Mutating a nanobody against Arsenicicoccus phosphohistidine phosphatase

Target phosphatase: MTNPQRTLVLMRHAEAGHGAGGDHDRPLTSQGRSDARAAGRWLAEEVGELDLVLVSSARRTRETWREAADAGAAARDVQASDEVYDAGLDELLAAVSHLPDKARAVLVLGHAPGIPMLAHVLASADGPADVREALDHGFPTATICRFGVERDWLDVGAATIDLLQVTIPRG

Starting nanobody: QVQLVESGGGLVQAGGSLRLSCAASGFTLPILVAYWYRQAPGKEREWVAAIPKKSGFKEYADSVKGRFTISRDNAKNTVYLQMNSLKPEDTAVYYCYVWSGRSYWGQGTQVTVSA

Modelled complex:
């Protein structure tokens, strides 16, 4: 199996409930925690150690990463970002294009609609058709997309990287 | 000259329906994703619905799921929001937002839902 030069992983946070605070403070549900742990096992097995996790500063995204990490997902660096919390496509594309050259495996963990729409925009027509079709069926909480990236981060844009896997972990 | 012009807003009674349109003109690149956002008085702008160009996939905020439908007509370069079962909480200025190589915002159309 050929490993890509770089790997981009996009993930929507796991199922969240209603908190006492505002939207930013919504916690995961118990089902969301189980799904995040399943996501962590999947990341450990299918991706391995991440060089960088860029996670939205919202409670539900931070808790998703914490549960995934507790279940085996590993990263050299984890950065919480207010900008990923309400990011539109321009902001998310800029975040990807400005990733450090040394980072080879990166996870961006965020929200709908940004993460699902970013996945649709980035996916090339050359990736496996069944994987691209899976993306059309929905992007529920905890969905993970793995892209193979055969270019520098600066050159990533619309339809430039290959969608290789889509999974919806459930615990 | 790129323009996004929303129309179809107005005053409607609770339980009623409206259809918003966002007519796009002057774009040289395809609109790869279109969205509707809304902003109620004194509140932050919030996302309502999104639709990519190549997919039947549509995504909705929980507060409108089952009541609102986003669609697009690529031949007319127009994005729509069908709003059914309207509630007073839906009162807001509704904005078209598209991504076509970069993001563009419309100027908004007012929707007012009376009890």

The site was a largely hydrophobic helical patch on the target, including Leu89, Leu93, Pro113, Pro116, Met117, His120 and Val121, with charged Arg12, Asp90 and Asp136 nearby. Numbering is sequential along each chain rather than by an antibody scheme. All structures and effects came from computation, not experiment. Mutated residues are the nanobody's, and their contact partners are the target's.

The starting nanobody served as the first baseline and received Leu32→Pro + Tyr35→His + Phe57→Thr + Ser103→Met. Leu32 had touched Val121, Tyr35 lay against Pro113 and Met117, and Ser103 hydrogen-bonded to Asp90. Phe57 covered Pro116, Met117, His120, Asp136, Gly138 and Phe139. The design was predicted to bind much worse. No reliable pose emerged, and the damage could not be assigned to any single mutation.

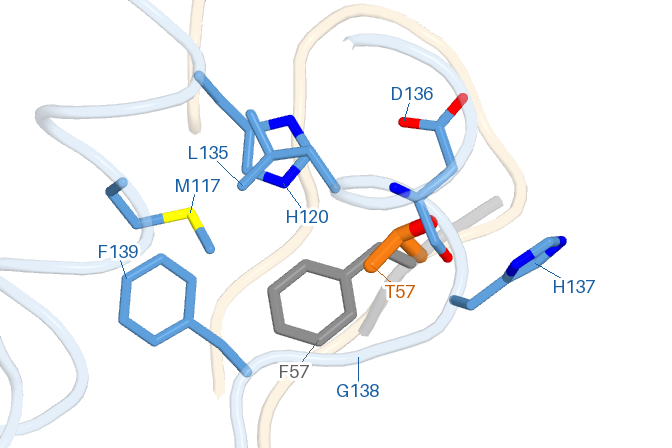
Phe57→Thr overlaid on the baseline pose near Met117, His120 and Phe139, with the old side chain gray, the new one orange and target residues blue. Only one of the repeated predictions is pictured each time, with dashes for its possible hydrogen bonds; the text counts only contacts that most of the models share.

Next came Leu32→Tyr alone, at the CDR1 position touching Val121. Predicted binding improved, and this became the baseline. Tyr32 rested against Ala158, while the nanobody's Glu59 lost contact with Ala112. The longer aromatic side chain probably reached surface that leucine could not.

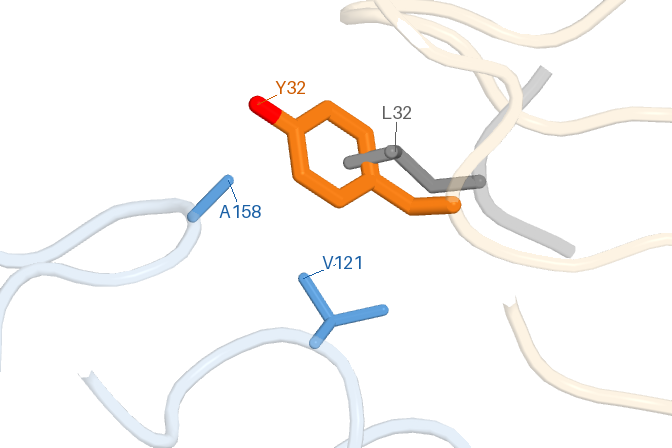
Leu32→Tyr beside target Val121 and Ala158.

Tyr32→Arg + Tyr35→Asn + Ala50→Ile + Tyr97→Leu changed the rings on Ala158 and Pro113/Met117, an alanine on Met117, and a tyrosine grazing Leu89. This was predicted to bind far worse. Arg32 and Asn35 only brushed the target, and Leu97 made no lasting contact. Ile50 met Pro113 and Met117, and the nanobody's Lys53 gained a salt bridge to Asp136, but its Pro52 and Phe57 left Met117. Poorer hydrophobic coverage probably outweighed the gains.

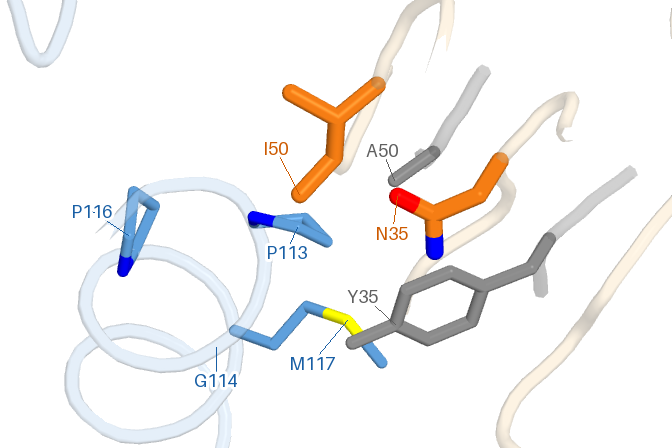
Ala50→Ile and Tyr35→Asn near target Pro113, Pro116 and Met117.

Tyr35→Phe removed the hydroxyl from the ring on Pro113 and Met117. Predicted binding was about the same, so the baseline stood. Phe35 kept both contacts and added Leu89, suggesting that the ring mattered more than the hydroxyl.

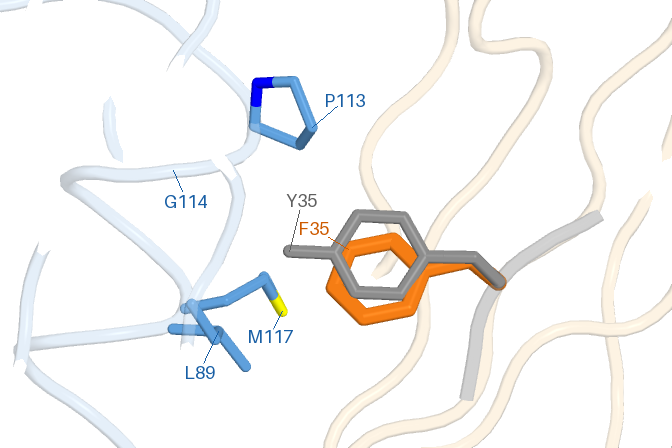
Tyr35→Phe among target Leu89, Pro113 and Met117.

In CDR2, Pro52→Ser replaced a residue nestled against Met117 and His120. The design was predicted to bind much worse. Ser52 retained only His120, and the nanobody's Ala50 shifted from Met117 to Pro113. Proline probably supplied both nonpolar surface and a rigid loop shape.

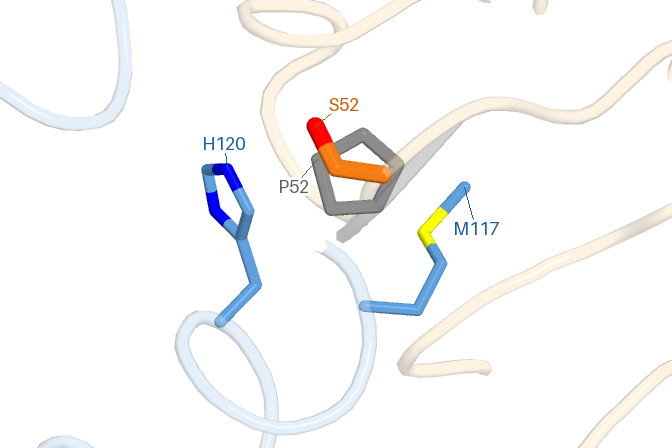
Pro52→Ser beside target Met117 and His120.

Ala50→Lys put a long, charged side chain where a methyl group had touched Met117. Predicted binding fell sharply. The nanobody adopted a different pose, with Lys50 forming a salt bridge to Asp86. Presumably the original hydrophobic contact could not accommodate lysine.

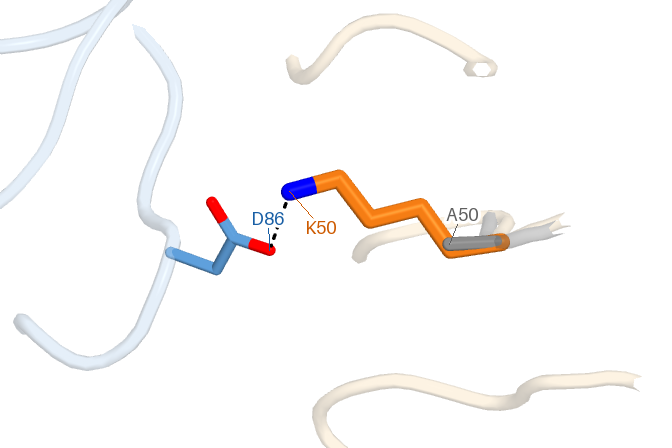
Ala50→Lys near target Asp86, with the previous binder overlaid on the new pose.

Phe57→Ser exchanged the ring spanning Pro116, Met117, His120 and the Asp136 to Phe139 stretch for a small polar group. This too was predicted to bind far worse, with no dependable pose. Serine was probably too small to cover that surface.

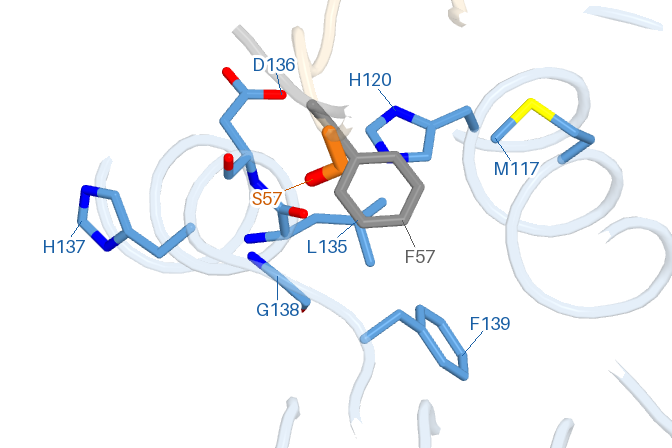
Phe57→Ser overlaid on the baseline pose near target Met117, His120, Asp136 and Phe139.

Tyr32→Thr shortened the residue resting on Ala158. The result was a large drop in predicted binding. Thr32 touched Val121 instead, as the original leucine had, and apparently lacked the reach of tyrosine.

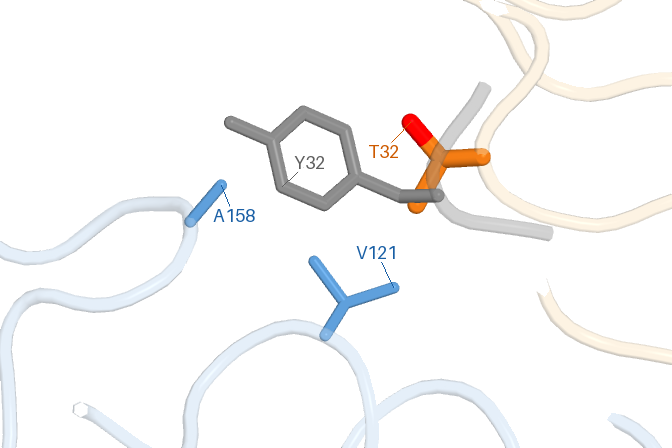
Tyr32→Thr beside target Val121 and Ala158.

The next design combined Ile51→Phe + Phe57→Gln + Tyr97→Leu + Trp99→Lys. Ile51 and Tyr97 had only grazed Met117 and Leu89, respectively, while Phe57 made its broad contact. Trp99 in CDR3 lay against Leu89, Leu93, Val121 and Ala158 and hydrogen-bonded to Asp90. The combination was predicted to bind much worse and gave no trustworthy pose. Losing the rings at 57 and 99 was a plausible cause, though these mutations were not separated.

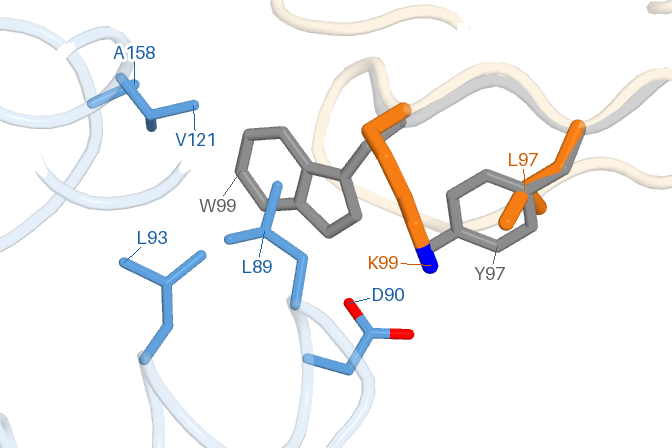
Trp99→Lys and Tyr97→Leu overlaid on the baseline pose near target Leu89, Asp90, Leu93 and Val121.

Ala50→Val added modest nonpolar bulk against Met117. Predicted binding was far worse, and no pose could be assigned confidently. Together with the lysine and isoleucine designs, this suggested little spare room at position 50, even for a hydrophobic group.

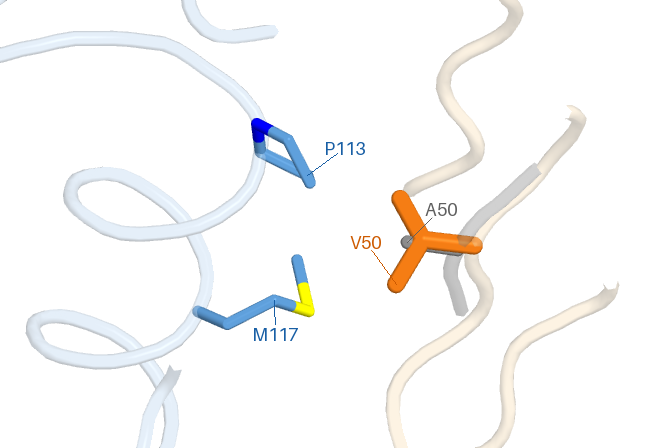
Ala50→Val near target Pro113 and Met117.

Phe57→Tyr added a hydroxyl to the ring lying between Met117, His120 and the target loop bearing Phe139. It was predicted to bind better and became the baseline. Tyr57 kept all of phenylalanine's contacts, while the nanobody's Ser55 regained a hydrogen bond to Asp136 and its Glu59 returned to Ala112. CDR2 may have seated better, although no hydrogen bond from the new hydroxyl was identified.

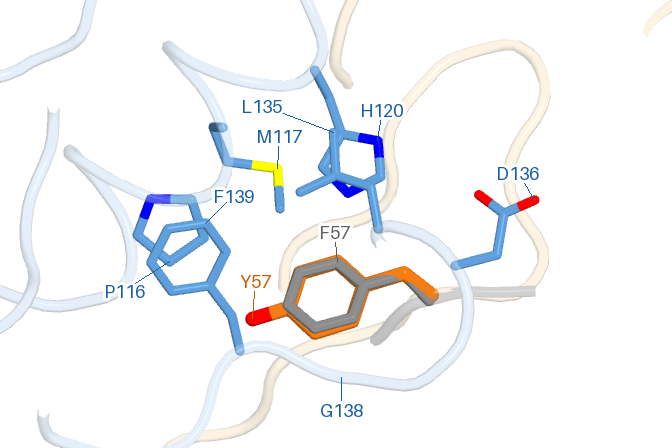
Phe57→Tyr among target Pro116, Met117, His120, Asp136 and Phe139.

Gly56→Tyr placed a ring at a position that had only skimmed Asp136. The design was predicted to bind much worse. Tyr56 found no steady partner, so contacts did not explain the loss. The bulky residue may have disturbed the CDR2 turn.

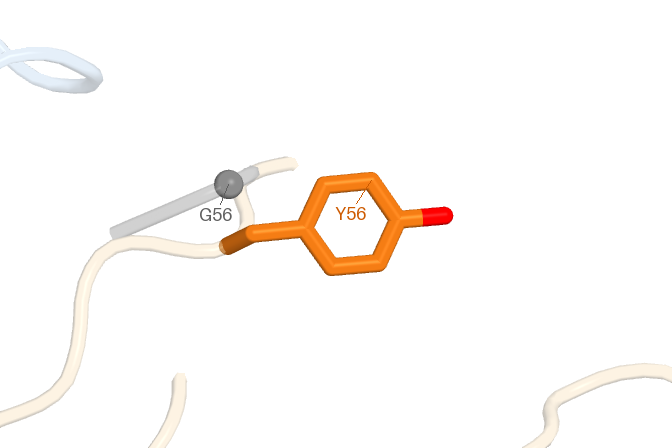
Gly56→Tyr, with no target residue close enough to be drawn.

Tyr35→Phe, against Pro113 and Met117, was then repeated with Tyr57 present. Predicted binding was essentially unchanged, and Tyr35 stayed. Phe35 held both contacts, although the nanobody's Ser55 lost its hydrogen bond to Asp136. Either ring seemed adequate, and that bond appeared dispensable here.

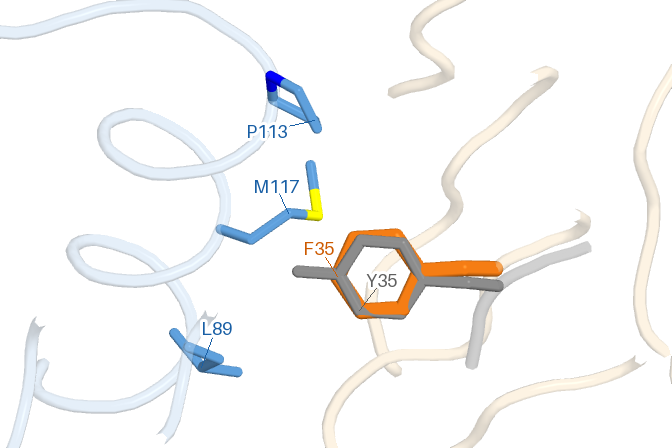
Tyr35→Phe beside target Leu89, Pro113 and Met117.

Val33→Trp + Tyr35→Met + Ser55→Tyr + Gly56→Tyr followed. Val33 had touched Leu89 and Met117, Tyr35 covered Pro113 and Met117, Ser55 hydrogen-bonded to Asp136, and Gly56 lay just beside it. These were predicted to weaken binding greatly. Trp33 met Pro116, Met117 and His120, Met35 kept the old partners, and neither new tyrosine engaged firmly. The nanobody's Ala50 and Pro52 lost Met117 and its Tyr32 lost Ala158, though its Asp62 gained a salt bridge to Arg26. Added bulk may have displaced the existing packing, and Gly56→Tyr had already been unfavorable alone.

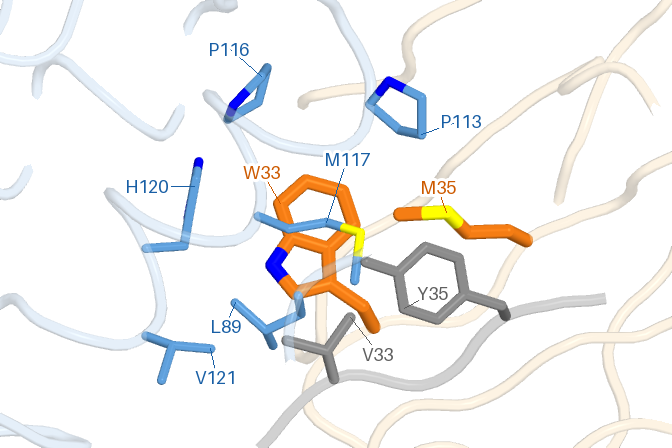
Val33→Trp and Tyr35→Met near target Pro113, Pro116, Met117 and His120.

Ala34→Thr + Lys53→Ser + Gly56→Ser + Ser100→Ala changed positions with no steady target contact, apart from Gly56 brushing Asp136. The design was predicted to bind better, and all four were kept. Ser56 still only brushed Asp136, the others remained uninvolved, and the nanobody's Ser103 lost its backbone hydrogen bond to Asp90. The contacts did not explain the gain, which might reflect loop shape and could not be credited to one mutation.

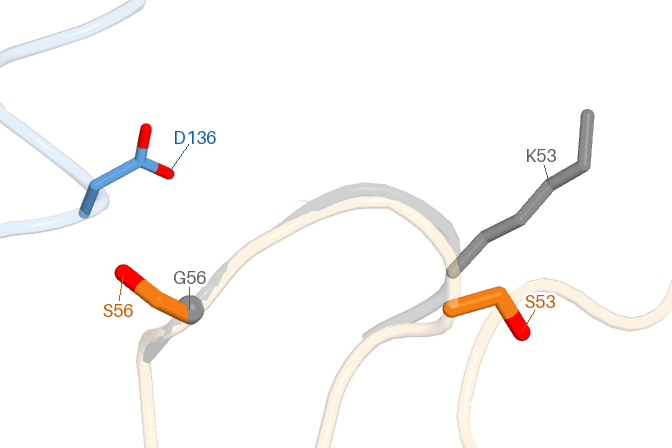
Gly56→Ser and Lys53→Ser near target Asp136.

That design was the best overall, carrying Leu32→Tyr + Ala34→Thr + Lys53→Ser + Gly56→Ser + Phe57→Tyr + Ser100→Ala. It was predicted to bind far better than the start, with a confidently modelled interface.

Final nanobody: QVQLVESGGGLVQAGGSLRLSCAASGFTLPIYVTYWYRQAPGKEREWVAAIPSKSSYKEYADSVKGRFTISRDNAKNTVYLQMNSLKPEDTAVYYCYVWAGRSYWGQGTQVTVSA

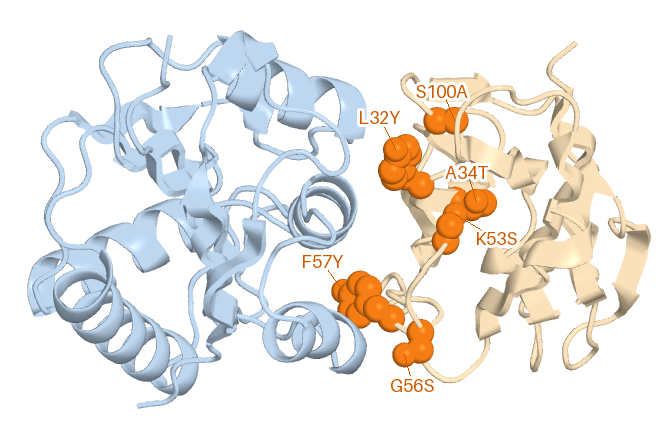
The final complex, with the target pale blue, the nanobody pale orange and side chains differing from the start as orange spheres.

Overall, the predictions favored close nonpolar packing around target Met117, supplied by the nanobody's Val33, Ala50, Pro52 and aromatic rings at 35 and 57. Tyrosine and phenylalanine were interchangeable at 35, while tyrosine was preferred at 57, and also at 32, where it reached Ala158. Trp99 covered Leu89, Leu93 and Val121, though it was never changed alone. The polar contacts that remained paired the nanobody's Glu59 with Arg12, Ser55 with Asp136, and Trp99 and Ser103 with Asp90. The predictions argued against enlarging Ala50, replacing Pro52 with serine, putting a bulky ring at 56, or trading the rings at 32 and 57 for small polar side chains.